The starting design is an antibody Fv for which modelling finds no settled position on its target, an Smr domain-containing protein from Candidatus Terrybacteria (the sequence may cover just one domain).

Target sequence: MAITKAEILGRLTQDQEAAASALEATIDAEIRRNYVGRELVVTISHWPHERIRQELERRYREAGWILSFHSDQRDGSWITVS

Starting design: VH: QVQLQESGPGLVKPSETLSLTCTVSGGSISSKRYYWGWIRQPPGKGLEWIGSIHVSGNADYNPSLKSRVTISVDTSKNQFSLKMNSMTAADTAVYYCARVLRIIDFLSSGITLSYIAYWGQGTLVTVSS VL: QSALTQPPSVSGAPGQRVAISCTGSSANIGAGYAVHWYQQLPRTAPKLLIYGNNYRPSGVPDRFSGSQSGTSASLVITGLQPEDEADYFCQSYDDSLGSYVFGTGTKVTVL

This is the structural model for those sequences.
């Protein structure tokens, strides 16, 4: 069974998948609690690995959202959901 | 260091609208990082969440109060405000403005933290004829 | 009927340990919402004491500690001092009410 190069390059580790799923559940809870038709902005404590960020961006896009990660030396790190 | 100061009338007649303003100094209301909130405490009693707002315009409100509460931001004055319609004696309380932190803690795999880092001094609002 | 229930009062002599419970449910603490604690000295505004269940902000003495288990949380004061006499409130979020919620409050008396 030959795995494609694209599958390997796009695949999360088992730990990364668990982290992505836990973060997804928390982001969903924030949307349910606080989204009122305007862009939601939430501070995050830690900058996730690039593959986790890309996967979360993909999942939310497929659900009809635009999820973006932002970082600024002065304001720290945050996400936006719209 | 941030400081928050409530201002507004100390006495409101029944059925009238309460209007309070919180002036922020030592920090910017335009920060993407913080929500700006209102909490109240009836004399001798516990604390009740009223609501909060972000400079983006997103707001949350206590559902029991939502129908008569509006929170707004004035970035030009570095202020945010509370309006509460149809005041009654049950609304007599000390009203606090606050700087609220909402953080998804990615180190804990997504635990949400939402807490009040700084409180204003509070202003007593009495509803009486 | 409060979403977070605290004992109305606790007391202890100077130097003793007191604990304040914050009893919630599966709709709040049990749903994974963190617990925060505020101290309100007489005639003053509340002040953040503990956040994220067990983190102390800068300036809060290490004799204050917080913990969470299941649907409940606890604030512990060791080495009780006269200046600790105050009201203490826990705070979390409740899914069924759709709001941030505060505990009923506990008055700590130093004997």
């Amino acid at each position: 069974m030959a795995i494609t190069k694209a599958e390997i390059l796009g695949r999360l580790t088992q730990d990364q998948e668990a982290a992505a799923s836990a973060l997804e559940a928390t982001i969903d809870a924030e949307i349910r609690r606080n989204y009122v038709g305007r862009e939601l902005v939430v501070t995050i404590s830690h900058w996730p690995h690039e593959r986790i960020r890309q996967e979360l961006e993909r999942r939310y896009r497929e659900a009809g959202w635009i999820l973006s990660f932002h970082s600024d030396q002065r304001d720290g790190s945050w996400i936006t959901v719209s | 260091q941030v400081q928050l100061q409530e201002s507004g009338p100390g006495l409101v007649k029944p059925s009238e609208t309460l209007s309070l303003t919180c002036t922020v100094s030592g920090g910017s209301i335009s920060s993407k990082r913080y929500y700006w909130g209102w909490i109240r405490q009836p004399p001798g009693k516990g604390l009740e969440w009223i609501g909060s707002i972000h400079v983006s315009g997103n707001a949350d409100y206590n559902p029991s109060l939502k129908s008569r509460v509006t929170i707004s931001v004035d970035t030009s004055k570095n202020q945010f405000s509370l309006k509460m319609n149809s005041m009654t004696a049950a609304d007599t309380a000390v009203y606090y403005c606050a700087r609220v932190l909402r953080i998804i803690d990615f180190l804990s795999s997504g635990i949400t933290l939402s807490y009040i880092a700084y409180w204003g001094q509070g202003t007593l609002v009495t509803v009486s004829s | 009927q409060s979403a977070l229930t605290q004992p109305p009062s606790v007391s202890g002599a100077p130097g003793q340990r007191v604990a304040i419970s914050c009893t919630g449910s599966s709709a709040n603490i049990g749903a994974g919402y963190a617990v925060h604690w505020y101290q309100q000295l007489p005639r003053t505004a509340p002040k953040l004491l503990i956040y994220g269940n067990n983190y102390r902000p800068s300036g809060v003495p290490d004799r204050f500690s917080g913990s969470q288990s299941g649907t409940s949380a606890s604030l512990v004061i060791t080495g009780l001092q006269p200046e600790d006499e105050a009201d203490y409130f826990c705070q979390s979020y409740d899914d069924s009410l759709g709001s941030y919620v505060f505990g009923t409050g506990t008055k700590v008396t130093v004997l």

All structures and outcomes here come from computational prediction of the interface, and none has been confirmed by experiment. Residues are numbered sequentially along each chain. Each mutant is made from, and compared with, the best design so far, called the reference.

## Mutant 1

Q: What does heavy-chain D105T, in CDR-H3, do?

A: It is predicted to be harmful. Threonine replaces a negative charge with a small polar group, but neither version docks reliably, so contacts cannot explain the loss.

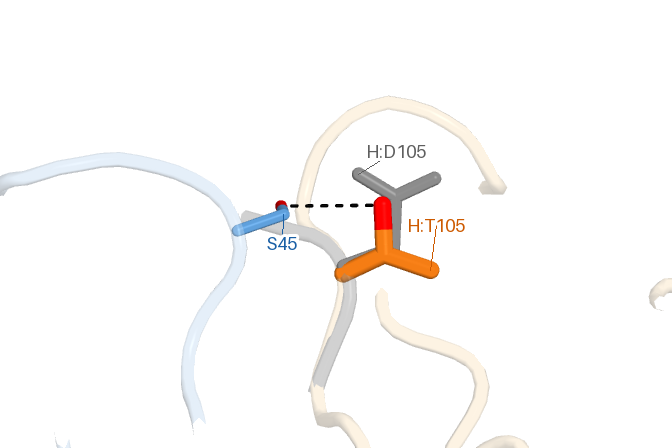
Heavy-chain D105T near target Ser45, with the old side chain gray, the new one orange and the target blue. The close-ups each come from a single predicted structure, whose polar contacts are dashed; a bond that most other predictions lack is treated as absent in the text.

## Mutant 2

Q: What follows from heavy-chain G57E, in CDR-H2?

A: The modelled interface is essentially unchanged. Flexible glycine gives way to an acidic side chain, and the antibody's placement stays uncertain.

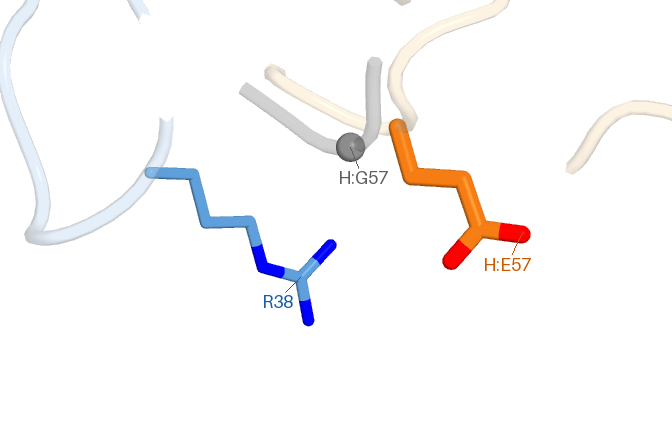
Heavy-chain G57E near target Arg38.

## Mutant 3

Q: How does heavy-chain S31H, in CDR-H1, fare?

A: It is predicted to be harmless, though no gain. Exchanging a hydroxyl for an imidazole ring leaves the docking unresolved.

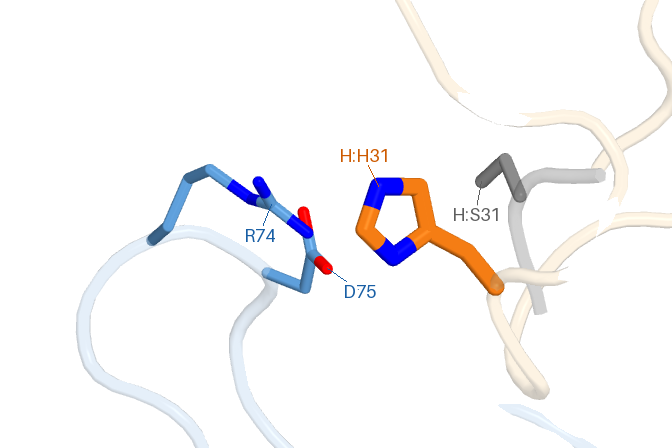
Heavy-chain S31H with target Arg74 and Asp75.

## Mutant 4

Q: What about heavy-chain R33L, in the same loop?

A: The modelled interface deteriorates. Losing the positive charge may matter, but there are no dependable contacts to check this against.

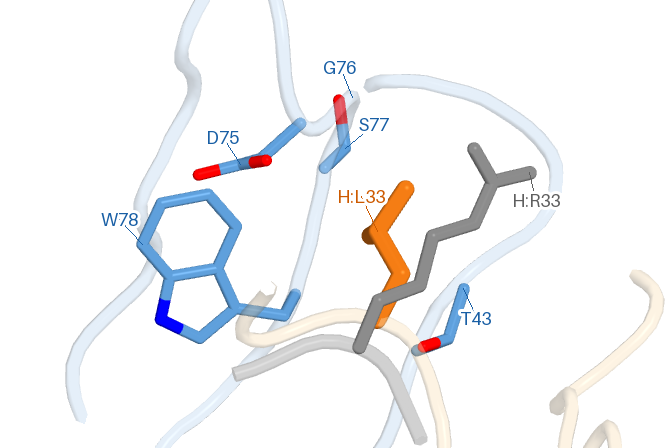
Heavy-chain R33L with target Thr43, Asp75 and Trp78.

## Mutant 5

Q: What does heavy-chain S56Q do in CDR-H2?

A: The modelled interaction stays about as strong. This mutant can be placed on the target, but its longer side chain only grazes target Arg38, Glu39 and Val41. It is not kept.

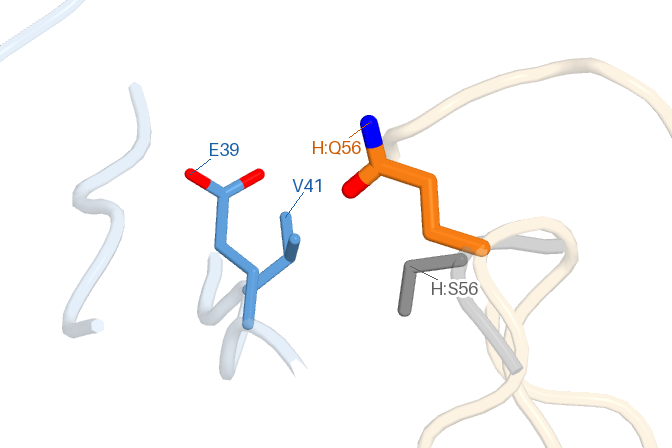
Heavy-chain S56Q with target Glu39 and Val41.

## Mutant 6

Q: Does heavy-chain L107I, in CDR-H3, change anything?

A: It is predicted to be neutral. The side chain branches differently but stays hydrophobic, and no clear binding position emerges.

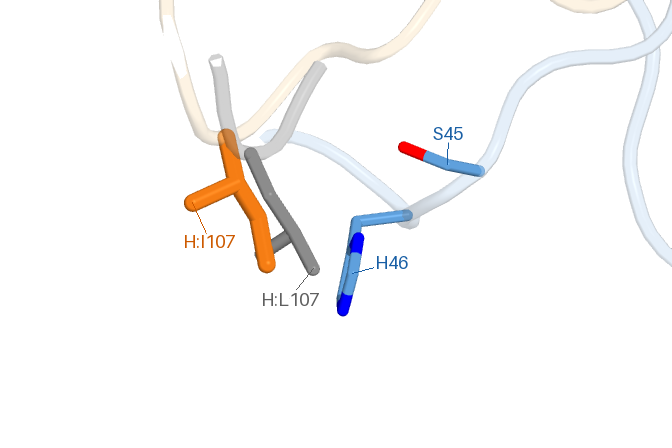
Heavy-chain L107I with target Ser45 and His46.

## Mutant 7

Q: And the opposite swap nearby, heavy-chain I103L?

A: The modelled interface holds level. Leu103 rests against target Thr43 and Ser45, but this brings no advantage over the starting design, which remains the reference.

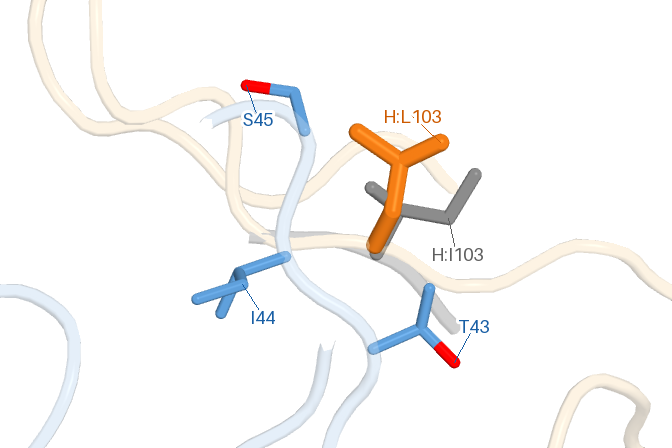
Heavy-chain I103L with target Thr43, Ile44 and Ser45.

## Mutant 8

Q: What comes of heavy-chain S109L, in CDR-H3?

A: The prediction hardly moves. Adding hydrophobic bulk here does not settle the antibody onto the target.

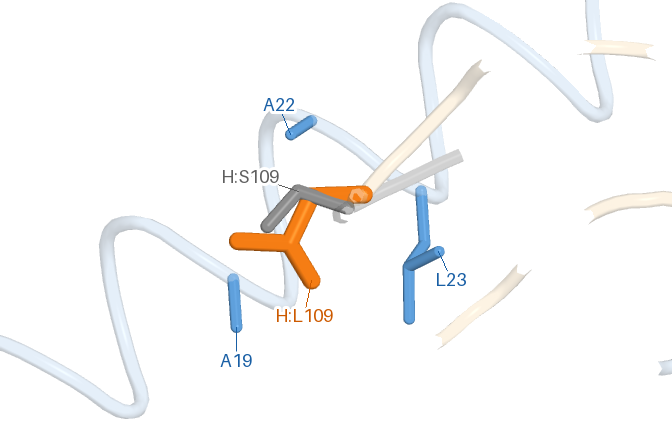
Heavy-chain S109L with target Ala19, Ala22 and Leu23.

## Mutant 9

Q: How does heavy-chain D105I, in CDR-H3, fare?

A: The modelled interaction gets much stronger, and this mutant becomes the reference. The antibody now has a defined position, although Ile105 only brushes target Ser45, too little to explain the gain. Threonine also removes the charge yet does harm, so isoleucine's hydrophobicity may be what counts, perhaps by favoring a loop shape that fits the target.

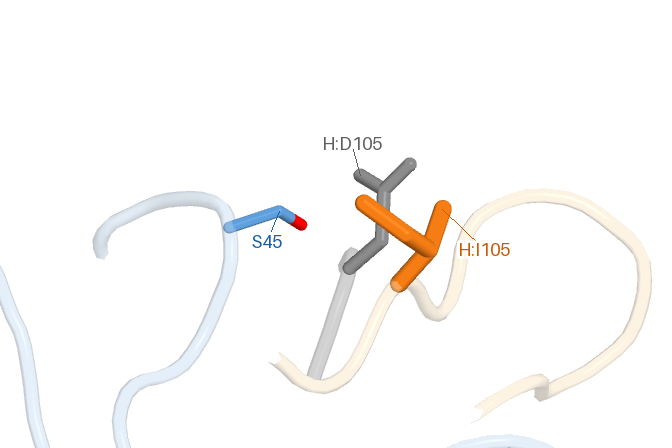
Heavy-chain D105I near target Ser45.

## Mutant 10

Q: What does heavy-chain L107D do in that loop?

A: It is predicted to be very harmful. Leu107 lightly touches target Ala18, Ala19 and His46, whereas with aspartate the docking becomes uncertain. Given that isoleucine is tolerated in the starting design, a charge probably suits this partly nonpolar patch poorly.

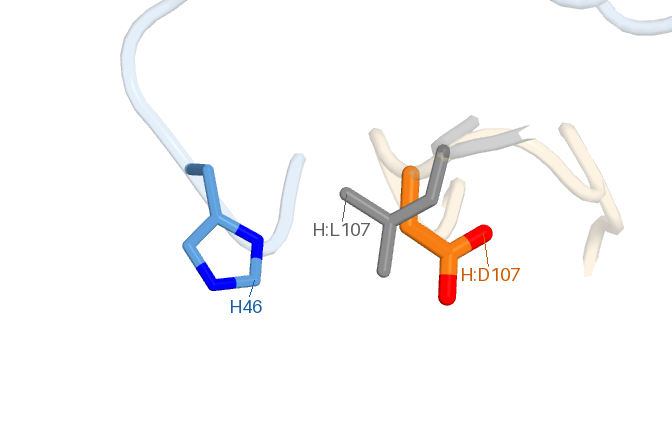
Heavy-chain L107D near target His46.

## Mutant 11

Q: What is the effect of light-chain Y55K, in CDR-L2?

A: The modelled interaction gets weaker. Neither side chain keeps contact with the target. Elsewhere, heavy-chain Tyr35 gains a hydrogen bond to the backbone of target Val41, and heavy-chain Thr112 settles against target Glu30, so the contacts leave the decline unexplained.

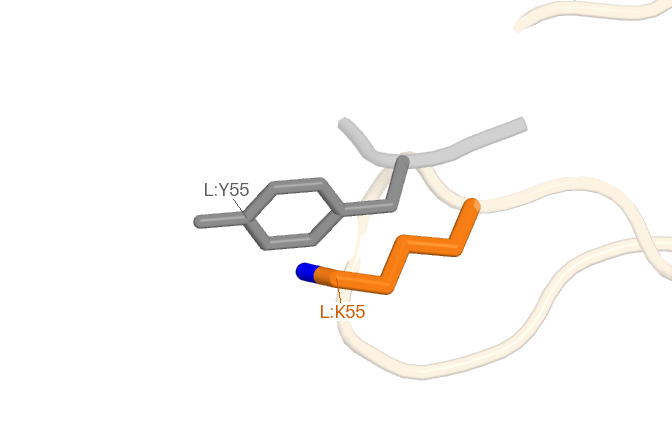
Light-chain Y55K, with no target residue close enough to draw.

## Mutant 12

Q: What about light-chain G32D, in CDR-L1?

A: The modelled interface deteriorates sharply. Gly32 has no consistent target contact, yet aspartate unsettles the whole placement. The cause may be indirect, since glycine allows backbone shapes that other residues disfavor.

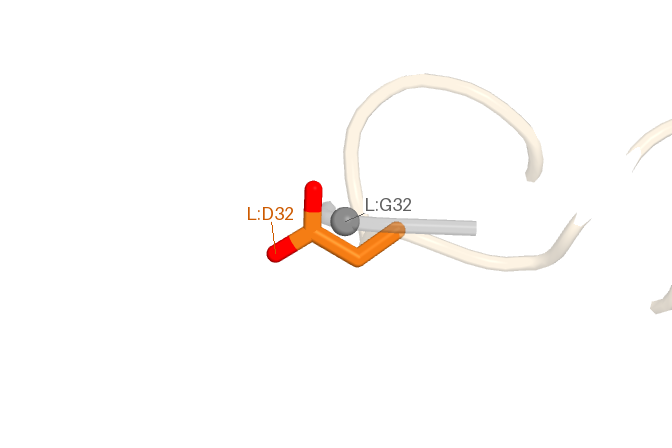
Light-chain G32D, with no target residue in range.

## Mutant 13

Q: What follows from heavy-chain R102Q, in CDR-H3?

A: The modelled interaction gets much weaker. Arg102 skims target Glu30, Asn34 and Thr43, while the glutamine mutant has no reliable position. Losing an attraction to acidic Glu30 is one plausible reason.

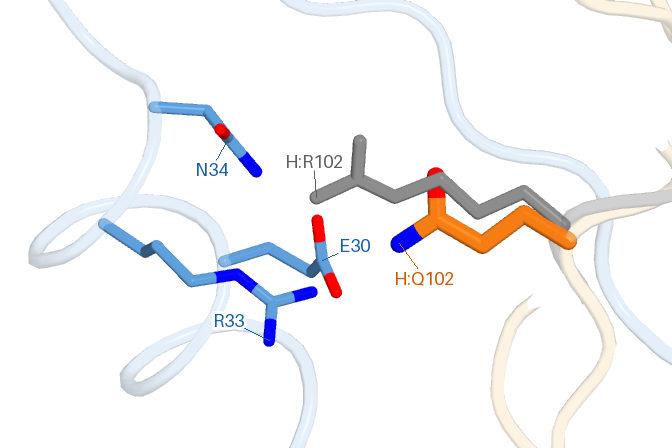
Heavy-chain R102Q laid onto the reference's pose, with target Glu30, Arg33 and Asn34.

## Mutant 14

Q: How does heavy-chain S56G, in CDR-H2, turn out?

A: It is predicted to be strongly harmful. Ser56 makes only glancing contact with target Arg38 and Val41, but with glycine the docking is no longer clear. Glutamine is tolerated in the starting design, so added backbone flexibility is a likelier cause than the missing hydroxyl.

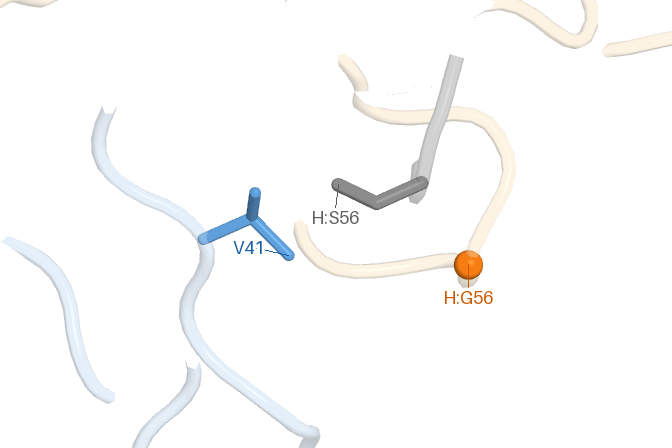
Heavy-chain S56G near target Val41.

## Mutant 15

Q: What does heavy-chain R33K do in CDR-H1?

A: The modelled interface improves, and R33K joins D105I in the reference. Lys33 keeps the hydrogen bond from its backbone to target Thr43 and now also lies against target Asp75. Heavy-chain Tyr35 gains a hydrogen bond to the backbone of target Val41. Together with leucine's earlier loss, this suggests that a positive charge suits the spot beside Asp75, with slimmer lysine fitting better than arginine.

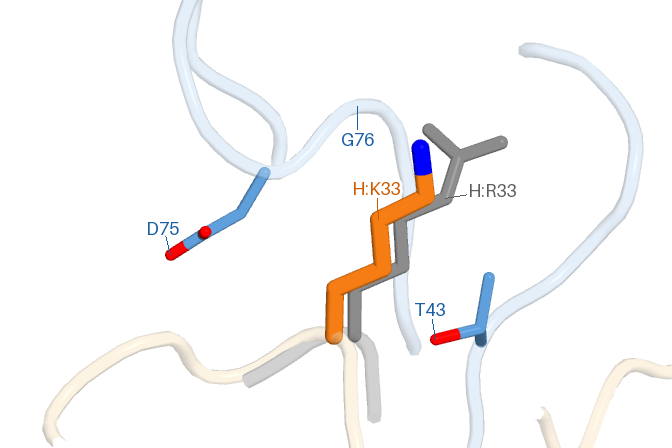
Heavy-chain R33K with target Thr43, Asp75 and Gly76.

## Mutant 16

Q: What comes of the neighboring heavy-chain mutation K32I?

A: The modelled interaction becomes far weaker. Like lysine, Ile32 sits against target Asp75 and Trp78 and hydrogen-bonds to Asp75 through its backbone, but it offers that acid no opposite charge. The backbone of heavy-chain Ser30 loses its hydrogen bond to target Arg74, and heavy-chain Ile105 loses its packing against target Ser45. Heavy-chain Phe106 trades target Ala22 for Ile52, and its backbone gains a hydrogen bond to Ser45.

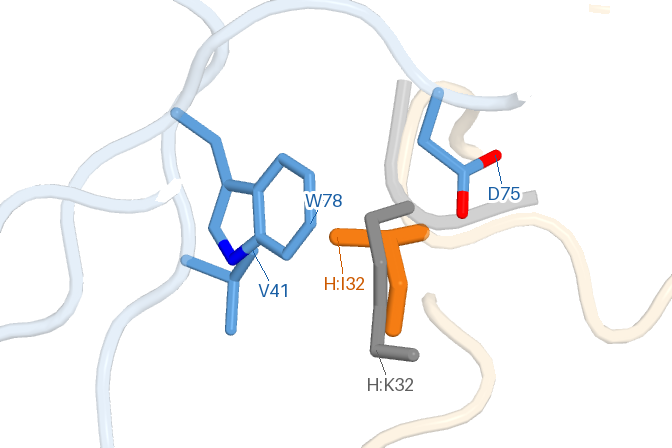
Heavy-chain K32I with target Val41, Asp75 and Trp78.

## Mutant 17

Q: And heavy-chain K32R, at the same position?

A: The modelled interface again deteriorates greatly. Arg32 keeps the backbone hydrogen bond and the contact with target Trp78, and even forms a salt bridge with target Asp75, but it puts positive charge near target Arg74.

Heavy-chain Asn58, Ile105 and Phe106 lose contacts with target Glu39, Ser45 and Ala22, respectively, while heavy-chain Ile104 and Leu107 gain contacts with target Ser45 and His46. Repulsion and rearrangement may outweigh the salt bridge. Position 32 seems to need both lysine's charge and its shape.

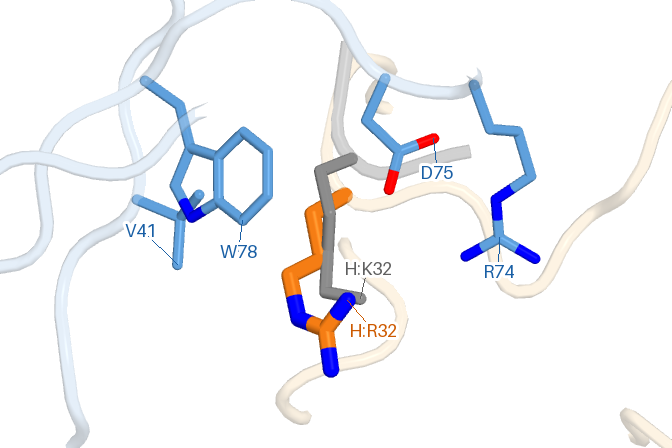
Heavy-chain K32R with target Val41, Arg74, Asp75 and Trp78.

## Mutant 18

Q: What is the effect of heavy-chain I111P, in CDR-H3?

A: It is predicted to be helpful and is carried forward. Both isoleucine and proline merely graze target Thr26, but the surrounding loop adjusts. The backbones of heavy-chain Arg102, Phe106 and Gly110 gain hydrogen bonds to target Thr43, Ser45 and Thr26, respectively. Heavy-chain Ile105 gives up its packing against target Ser45, as does Phe106 against target Ala22. Proline restricts the backbone and may hold the loop in a shape suited to the new bonds.

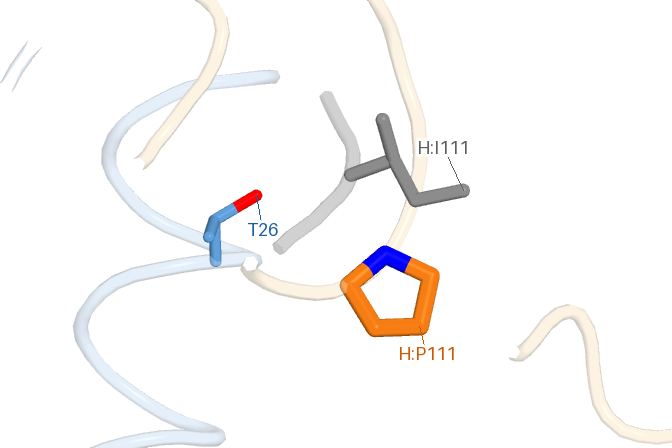
Heavy-chain I111P near target Thr26.

## What this target favors

The best design is heavy-chain R33K/D105I/I111P, with a confidently predicted interface that is far better than the starting design's.

Final design: VH: QVQLQESGPGLVKPSETLSLTCTVSGGSISSKKYYWGWIRQPPGKGLEWIGSIHVSGNADYNPSLKSRVTISVDTSKNQFSLKMNSMTAADTAVYYCARVLRIIIFLSSGPTLSYIAYWGQGTLVTVSS VL: QSALTQPPSVSGAPGQRVAISCTGSSANIGAGYAVHWYQQLPRTAPKLLIYGNNYRPSGVPDRFSGSQSGTSASLVITGLQPEDEADYFCQSYDDSLGSYVFGTGTKVTVL

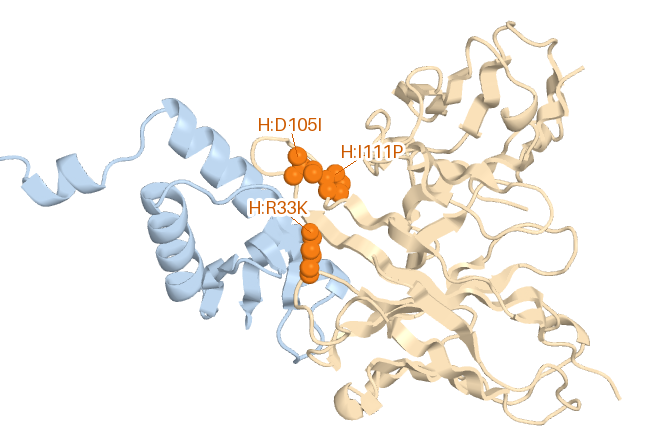
The final complex, with the target pale blue, the antibody pale orange and the heavy-chain R33K/D105I/I111P side chains as orange spheres.

The predictions favor a CDR-H3 that runs along the target strand around Thr43. Heavy-chain Arg102 and Ile104 pair backbone to backbone with target Thr43, and Ile104 also pairs with target Ser45. Hydrophobic side chains cover the adjoining surface: heavy-chain Ile103 lies along target Thr43 to Ser45, heavy-chain Ile104 meets target Leu23, Thr26, Val42 and Ile44, and heavy-chain Phe106 nestles among target Ala19, Leu23, Ile44, His46 and Pro48. Isoleucine at heavy-chain 105 and proline at 111 are favored despite little direct contact, possibly because they shape the loop.

Around target Asp75, the predictions favor lysines at heavy-chain 32 and 33, accompanied by a hydrogen bond from heavy-chain Ser31. Polar and aromatic groups complete the site. Heavy-chain Tyr35 and Asn58 bond to the target backbone at Val41 and Glu39, heavy-chain His54 rests on target Val41, heavy-chain Thr112 bonds to target Glu30, and light-chain Tyr33 and Tyr93 lie against target Arg33.

In the heavy chain, the predictions disfavor removing the positive charge at 32, 33 or 102, and placing arginine at 32, glycine at 56, threonine at 105 or aspartate at 105 or 107. They also favor keeping light-chain Gly32 and Tyr55, even though neither has steady contact with the target.